# Replacements in a nanobody designed against a FeoA-like domain protein

The target was the ferrous iron transporter FeoA-like domain-containing protein.

Target sequence: MVAALVDVPANEWIELIDVPDDESRARLLRLGLLDGRVKCHRRIRNGPVVVRRRGTEVALGRPLAREVTVERAGRHGEQR

Starting nanobody (VHH), numbered sequentially along the chain: QVQLVESGGGMVQPGGSLRLSCAASGFTFSKAAMSWVRRAPGKGPEWVSTIAADAGEASYADSVKGRFTISRDNAKNTLYLQMNSLKPEDTALYYCTAFIGDDGFSDDIYLLYWGQGTQVTVSS

Predicted structure:
């Protein structure tokens, strides 16, 4: 199921599949967020979207998170 | 190693005031945006306020506007939250958070770090 990153519930595994610009894509790639599944670890009400990779939390502002497309893998997905 | 240590929580009557502090170390404080996030009993985290790295801009959740003031002292690596006119619904564990940007990149992607939190209890 494809969704905007901003809409993903907490504690779900996702794969980022479309990023709105080359600079953001390059940064997400360097952070290791584009080479497998990552976890939407928490939802901060009215706050940024937080994803977790190998113990590190990465926050994406909501304007960017509206423009990032993800594929949801559900709550039992694993990082590959 | 990034460390964020909150202090200043406690019990206070409705209408009272508290000032929270967060001592920061292990990163360049003056280059990080800082936030307060709170977690009320049995609820998920809720964003409260954010202040820009240069202290030039601050933003607040609607529920705290006019009552809470975020500030920072970049010379002391310390973040503050002045909380006035406290209400029972402000009862929560208050976390200091840091948004640490990667060098040379835009403002929308950050590494996020959390403190351990300080308890604020507003009881009638």
């Amino acid at each position: 199921m494809v969704a905007a990153l901003v809409d993903v519930p907490a504690n779900e595994w996702i794969e980022l599949i479309d990023v709105p610009d080359d600079e953001s894509r390059a940064r997400l790639l360097r952070l290791g967020l584009l080479d497998g599944r990552v976890k939407c670890h928490r939802r901060i009400r009215n706050g940024p979207v937080v994803v977790r990779r190998r113990g590190t939390e990465v926050a994406l502002g909501r304007p960017l998170a509206r423009e990032v497309t993800v594929e949801r893998a559900g709550r039992h997905g694993e990082q590959r | 190693q990034v460390q964020l240590v909150e202090s200043g929580g406690g019990m206070v009557q409705p209408g009272g005031s508290l000032r929270l502090s967060c001592a920061a170390s292990g990163f360049t404080f003056s280059k990080a945006a800082m936030s307060w996030v709170r977690r009320a009993p049995g609820k998920g985290p809720e964003w409260v306020s954010t202040i820009a790295a240069d202290a030039g801009e601050a933003s607040y959740a609607d529920s705290v506007k006019g009552r809470f003031t975020i500030s920072r002292d970049n010379a002391k690596n310390t973040l503050y939250l002045q909380m006035n006119s406290l209400k029972p619904e402000d009862t929560a564990l208050y976390y200091c958070t840091a948004f640490i940007g990667d060098d040379g990149f835009s403002d929308d992607i950050y590494l996020l770090y959390w403190g351990q939190g300080t308890q604020v209890t507003v009881s009638s």

All structures and effects on binding described here were computed rather than measured.

1. L111K, in CDR3, was predicted to weaken binding, and the starting design remained the baseline. Leu111 had only grazed target Leu31, Thr56, Glu57 and Val58, whereas the lysine rested against Leu31 and Thr56. The closer contact probably failed to repay the cost of bringing a charged group near the nonpolar side chain of target Leu31.

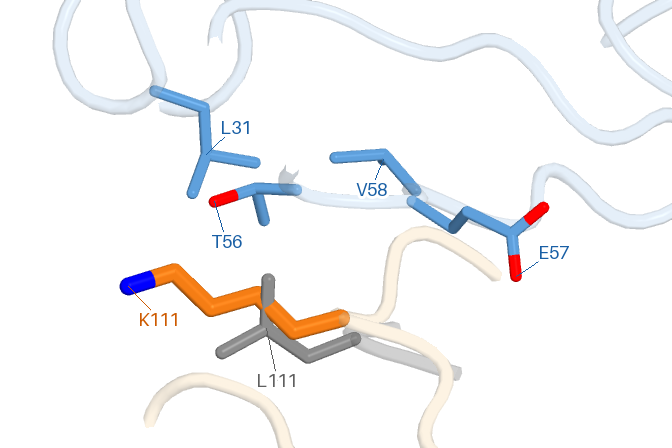
L111K with target Leu31, Thr56, Glu57 and Val58, showing the old side chain in gray, the new one in orange and target residues in blue. Dashes in these pictures mark polar contacts in a single prediction; the text goes by what most predictions agree on, which may be fewer bonds.

2. Predicted affinity was higher with the CDR3 replacement D108Q, which entered the baseline. Gln108 kept the main-chain hydrogen bond to target Gly61 and the contact with Leu64, and also reached Pro63. A longer, neutral side chain may suit this nonpolar start of a helix better than a carboxylate does. Elsewhere, binder Asp102 gained a salt bridge to target Arg27, which may have contributed.

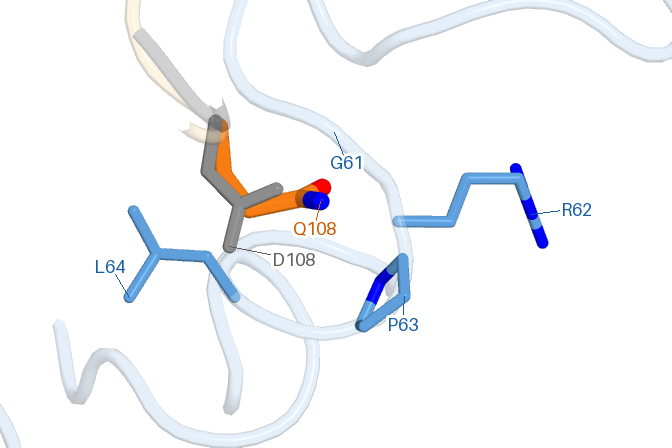
D108Q beside target Gly61, Arg62, Pro63 and Leu64.

3. The calculation strongly disfavored L112H, also in CDR3, and the mutant was dropped. Leu112 had lain against target Val50 and Glu57 while its backbone hydrogen-bonded to that of Glu57. The mutant could not be placed reliably on the target, so its contacts were unknown. A polar imidazole was plausibly a poor substitute for leucine on this strand surface.

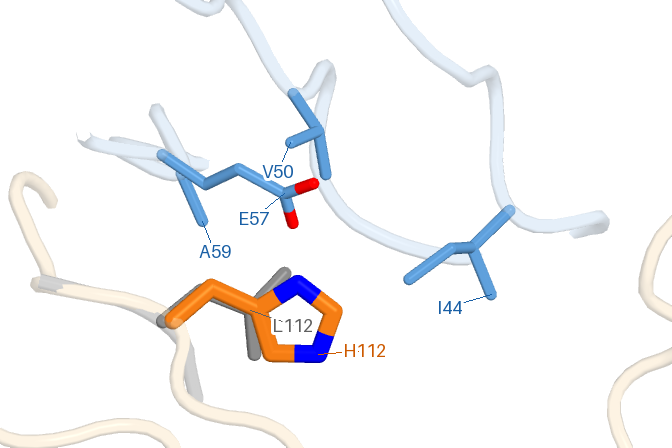
The site of L112H, with target Ile44, Val50, Glu57 and Ala59.

4. Y110F, in CDR3, was predicted to stabilize the complex and was carried forward. Tyrosine and phenylalanine made the same backbone hydrogen bond to target Ala59, and the only other difference was that binder Gln108 lost its contact with target Pro63. The hydroxyl thus appeared dispensable, but the contacts did not explain why removing it helped.

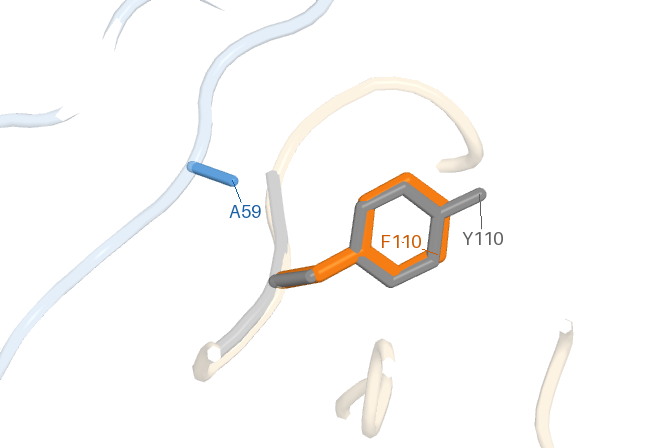
Y110F next to target Ala59.

5. The predicted effect of F99L, near the start of CDR3, was positive, and it joined D108Q and Y110F in the baseline. Phe99 had leaned on target Pro48 and Ala59, while the smaller leucine only brushed Ala59. The gain therefore came with less direct contact. Reduced bulk may have let the rest of the loop settle more easily, although the contacts did not establish this.

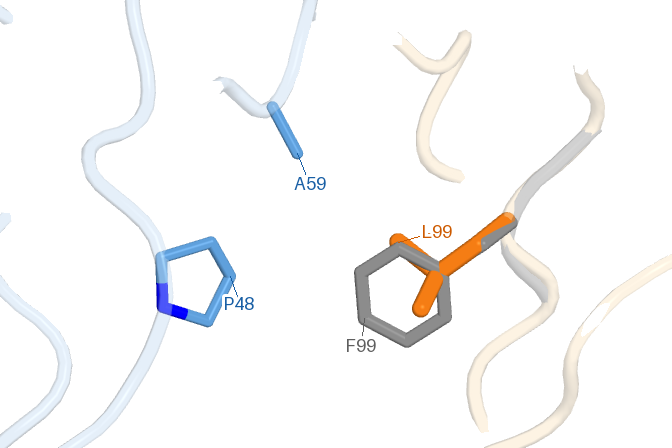
F99L with target Pro48 and Ala59.

6. With L112K, predicted affinity was far lower, and the baseline kept its leucine. That residue covered target Val50, Glu57 and Ala59, whereas the mutant yielded no dependable binding geometry. Although the nearby target Glu57 might seem to invite a positive charge, the result suggested that nonpolar contact with Val50 and Ala59 mattered more.

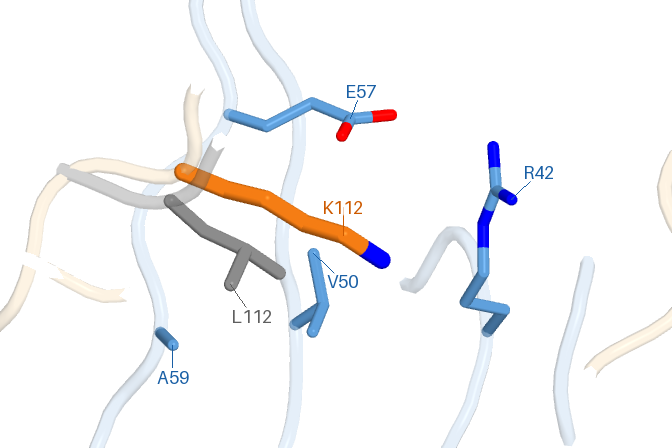
The site of L112K, with target Arg42, Val50, Glu57 and Ala59.

7. A mutant combining G101W, Q108V, I109H and L111N in CDR3 was predicted to destabilize the complex severely and was discarded. Its position on the target was uncertain. In the baseline, Ile109 nestled among target Ser24, Arg27, Leu28 and Leu64, and Gln108 touched Leu64 and, once again, Pro63. Binder Gly101 and Leu111 made only glancing contacts. A polar ring in the partly hydrophobic site of Ile109 was one plausible cause, and a bulky tryptophan in place of glycine another, but the four effects could not be separated.

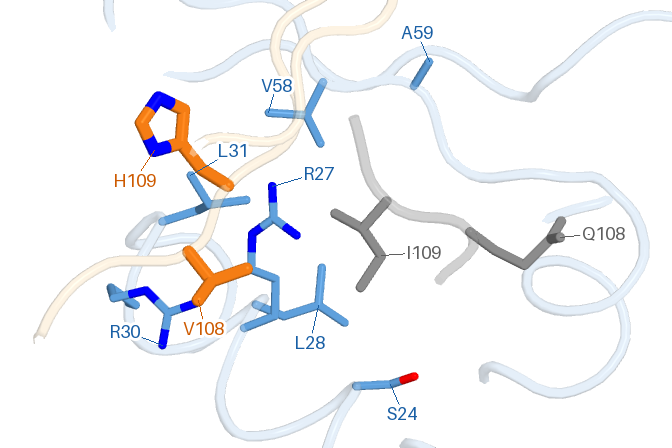
I109H and Q108V laid onto the earlier design's pose, with target residues including Ser24, Arg27, Leu28 and Leu31.

8. F110K was disfavored by the calculation and was not retained. The backbone hydrogen bond to target Ala59 survived, but binder Val37 lost its packing against target Ile44, as did binder Asp102 against target Arg27. These distant changes suggested that the aromatic ring helped to position the binder as a whole.

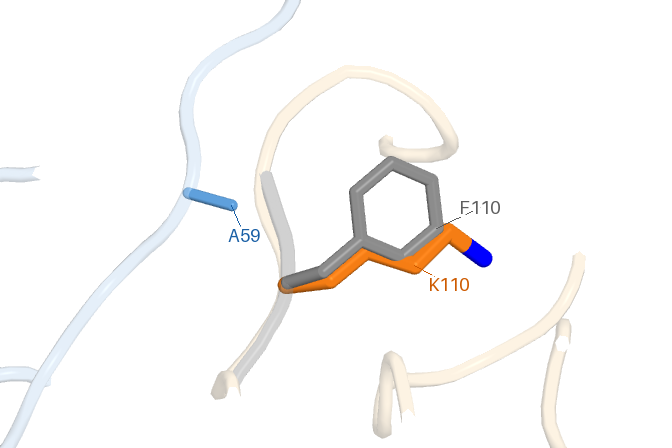
F110K next to target Ala59.

9. Together, the CDR3 replacements D102V, G104P, F105D and L111I were predicted to strengthen binding, and all four entered the baseline. Asp102 had formed salt bridges with target Arg27 and Arg30. Val102 instead lay against Arg27 and Leu31, while the neighboring binder Asp103 took over the pairing with the arginines. Position 104 made no lasting contact before or after, Asp105 came just within reach of Arg27, and Ile111 remained peripheral, near target Thr56 and Glu57. The loop seemed to have added hydrophobic contact while preserving its charge pairing, though no single replacement could be credited.

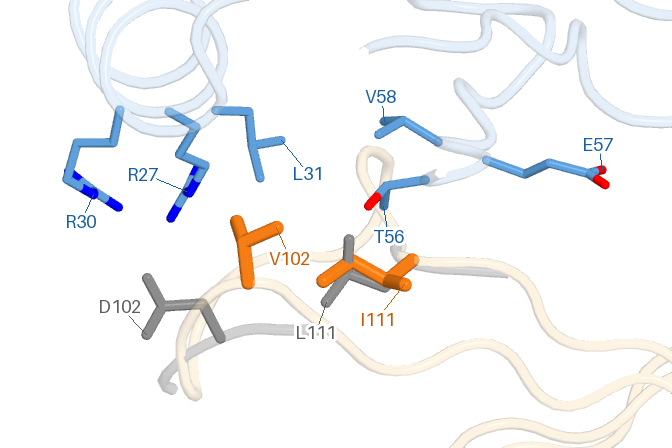
D102V and L111I with target Arg27, Arg30, Leu31, Thr56, Glu57 and Val58.

10. D103E, in CDR3, lowered predicted affinity, so the aspartate stayed. Asp103 had packed against target Arg27 and formed salt bridges with both Arg27 and Arg30. Glutamate only skimmed the two arginines, and binder Ser106 also lost its contact with Arg27. Because the charge was unchanged, the extra methylene probably moved the carboxylate out of position.

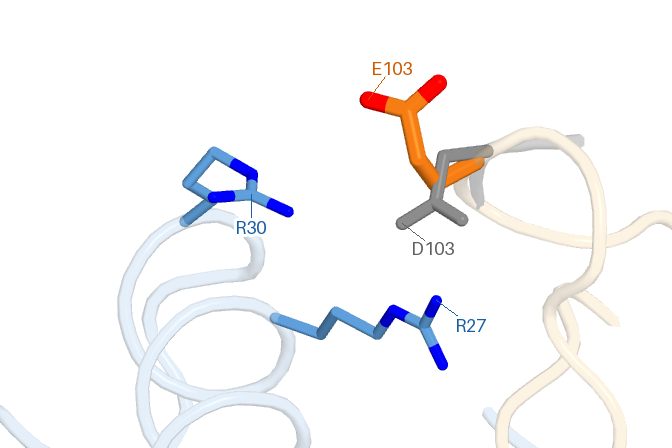
D103E with target Arg27 and Arg30.

11. The predicted effect of D105G, in CDR3, was essentially neutral, and the baseline was unchanged. Asp105 had made marginal contact with target Arg27, and glycine formed a hydrogen bond to that residue through its backbone. Either the side chain contributed little, or the new bond offset its loss.

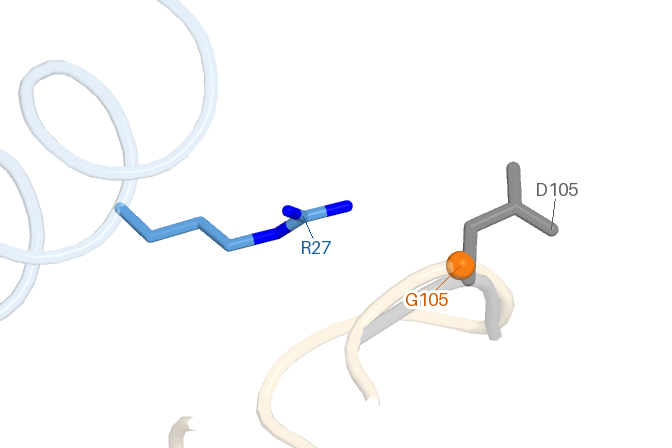
D105G beside target Arg27.

12. Combining D54S and E57S in the binder's CDR2 with Q108E and L112M in CDR3 left predicted affinity about the same, and none was adopted. Neither CDR2 position engaged the target consistently, before or after. Glu108 reproduced the contacts of glutamine with target Gly61, Pro63 and Leu64, hinting that length mattered more than neutrality in the earlier gain over aspartate. Met112 kept the backbone bond to target Glu57 and the contact with Ala59, but packed against Ile44 in place of Val50 and Glu57. Binder Asp103 lost its packing against target Arg27. Both CDR3 replacements appeared tolerated, although opposing effects could have canceled.

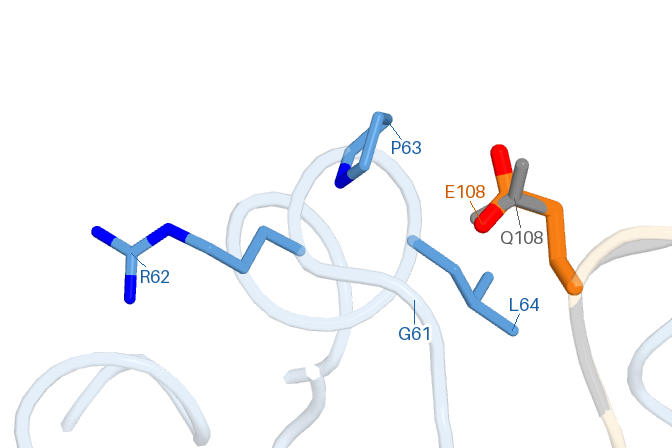
Q108E with target Gly61, Arg62, Pro63 and Leu64.

13. The mutant carrying K31N in CDR1, E57T in CDR2, and S106D and L112H in CDR3 was predicted to weaken binding and was set aside. The first two positions had no persistent contact with the target. Asp106 kept serine's contact with target Arg27 and added a salt bridge, and binder Gln108 gained a hydrogen bond to the backbone of target Leu64. In this background His112 retained the contacts of leucine, but binder Trp114 lost its hydrogen bond to target Glu57 and binder Val102 no longer lay against Arg27. Histidine was the likeliest liability, given mutant 3, although it was not isolated here.

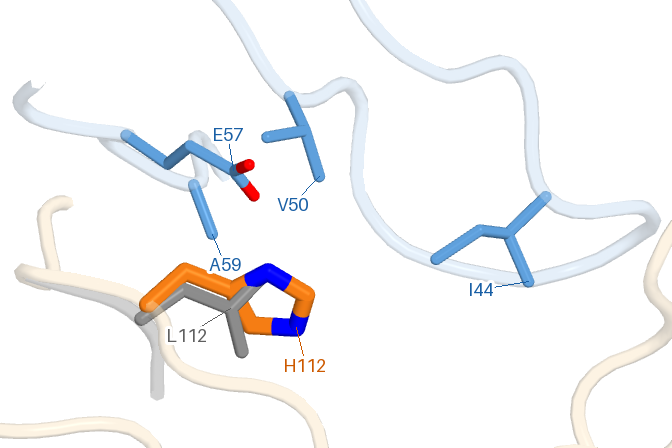
L112H with target Ile44, Val50, Glu57 and Ala59.

14. On its own, E57T in the binder's CDR2 made no appreciable difference to predicted affinity and was not carried forward. Neither side chain held a contact with the target, although binder Asp103 ceased to pack against target Arg27. The decline in mutant 13 therefore probably arose among its other three replacements.

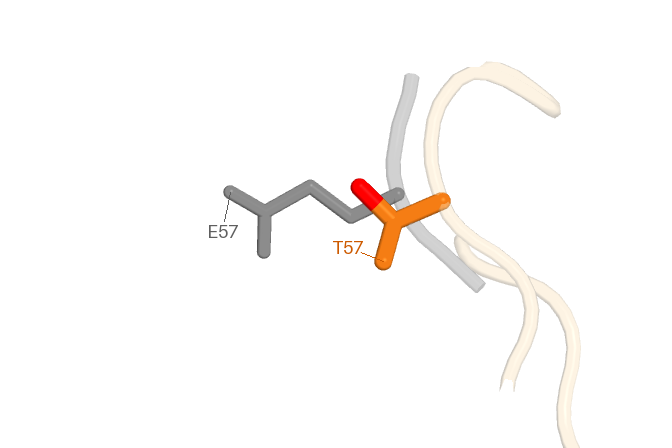
E57T in the binder, with no target residue close enough to be drawn.

15. The predicted effect of D103Q, S106Q, Q108V and L112Y, all in CDR3, was strongly negative, and the baseline stood. Gln103 lacked the salt bridges to target Arg27 and Arg30, and Gln106 made only faint contact with Arg27. Val108 kept target Gly61 and Leu64 as partners but fell short of Pro63. Tyr112 preserved leucine's contacts and added target Ile44, yet binder Trp114 lost its hydrogen bond to target Glu57, and binder Val102 its packing against Arg27. A loosened hold on the arginines and crowding by tyrosine may both have contributed.

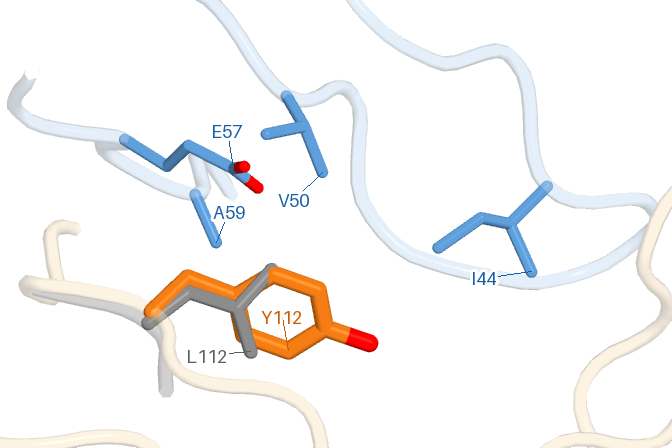
L112Y with target Ile44, Val50, Glu57 and Ala59.

16. F110I was predicted to destabilize the complex greatly, and phenylalanine was kept. The main-chain bond to target Ala59 persisted, but binder Val37 parted from target Ile44 and binder Gln108 from target Pro63. Hydrophobicity alone was evidently insufficient. Taken with the tyrosine and lysine variants, this suggested that a flat, nonpolar ring supported the loop in a way that a β-branched side chain could not.

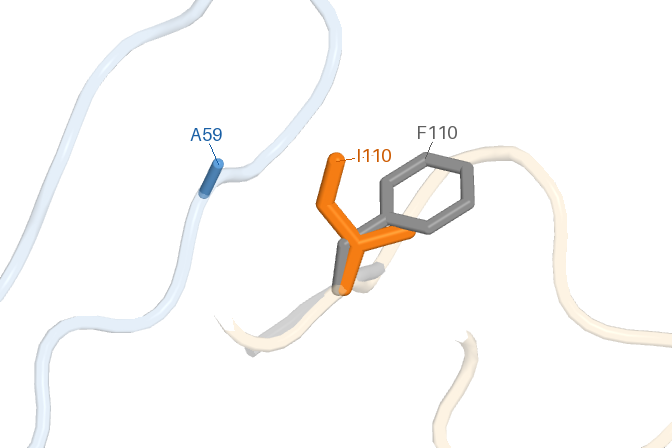
F110I next to target Ala59.

The best design was mutant 9, which carried F99L, D102V, G104P, F105D, D108Q, Y110F and L111I. Its predicted affinity was far higher than that of the starting nanobody, and its interface was modelled with confidence.

Final sequence: QVQLVESGGGMVQPGGSLRLSCAASGFTFSKAAMSWVRRAPGKGPEWVSTIAADAGEASYADSVKGRFTISRDNAKNTLYLQMNSLKPEDTALYYCTALIGVDPDSDQIFILYWGQGTQVTVSS

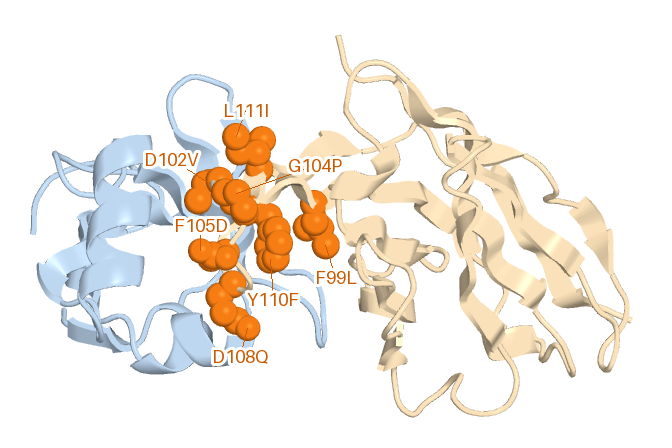
The whole final complex, with the target in pale blue, the binder in pale orange and the side chains that differ from the start as orange spheres.

Overall, the predictions favored a CDR3 that ran along a target strand, with backbone hydrogen bonds from binder positions 108, 110 and 112 to target Gly61, Ala59 and Glu57, respectively. Position 108 did best with a side chain long enough to reach target Pro63 and Leu64, such as glutamine or perhaps glutamate. Phenylalanine was preferred at 110, and leucine at 112, where methionine appeared tolerable. Leucine was also favored over phenylalanine at 99.

Against the target helix bearing Arg27 and Arg30, the favored arrangement paired binder Asp103 with both arginines and placed nonpolar Val102 and Ile109 against target Leu31 and Leu28, respectively, although neither nonpolar position was varied alone. The framework, which was never altered, supplied a further patch: binder Val37, Pro45, Glu46, Trp47 and Trp114 met target Arg42 and the Ile44 to Gly47 loop, and Trp114 hydrogen-bonded to target Glu57. The calculations argued against histidine or lysine at binder position 112, lysine at 111, lysine or isoleucine at 110, and a longer acid at 103.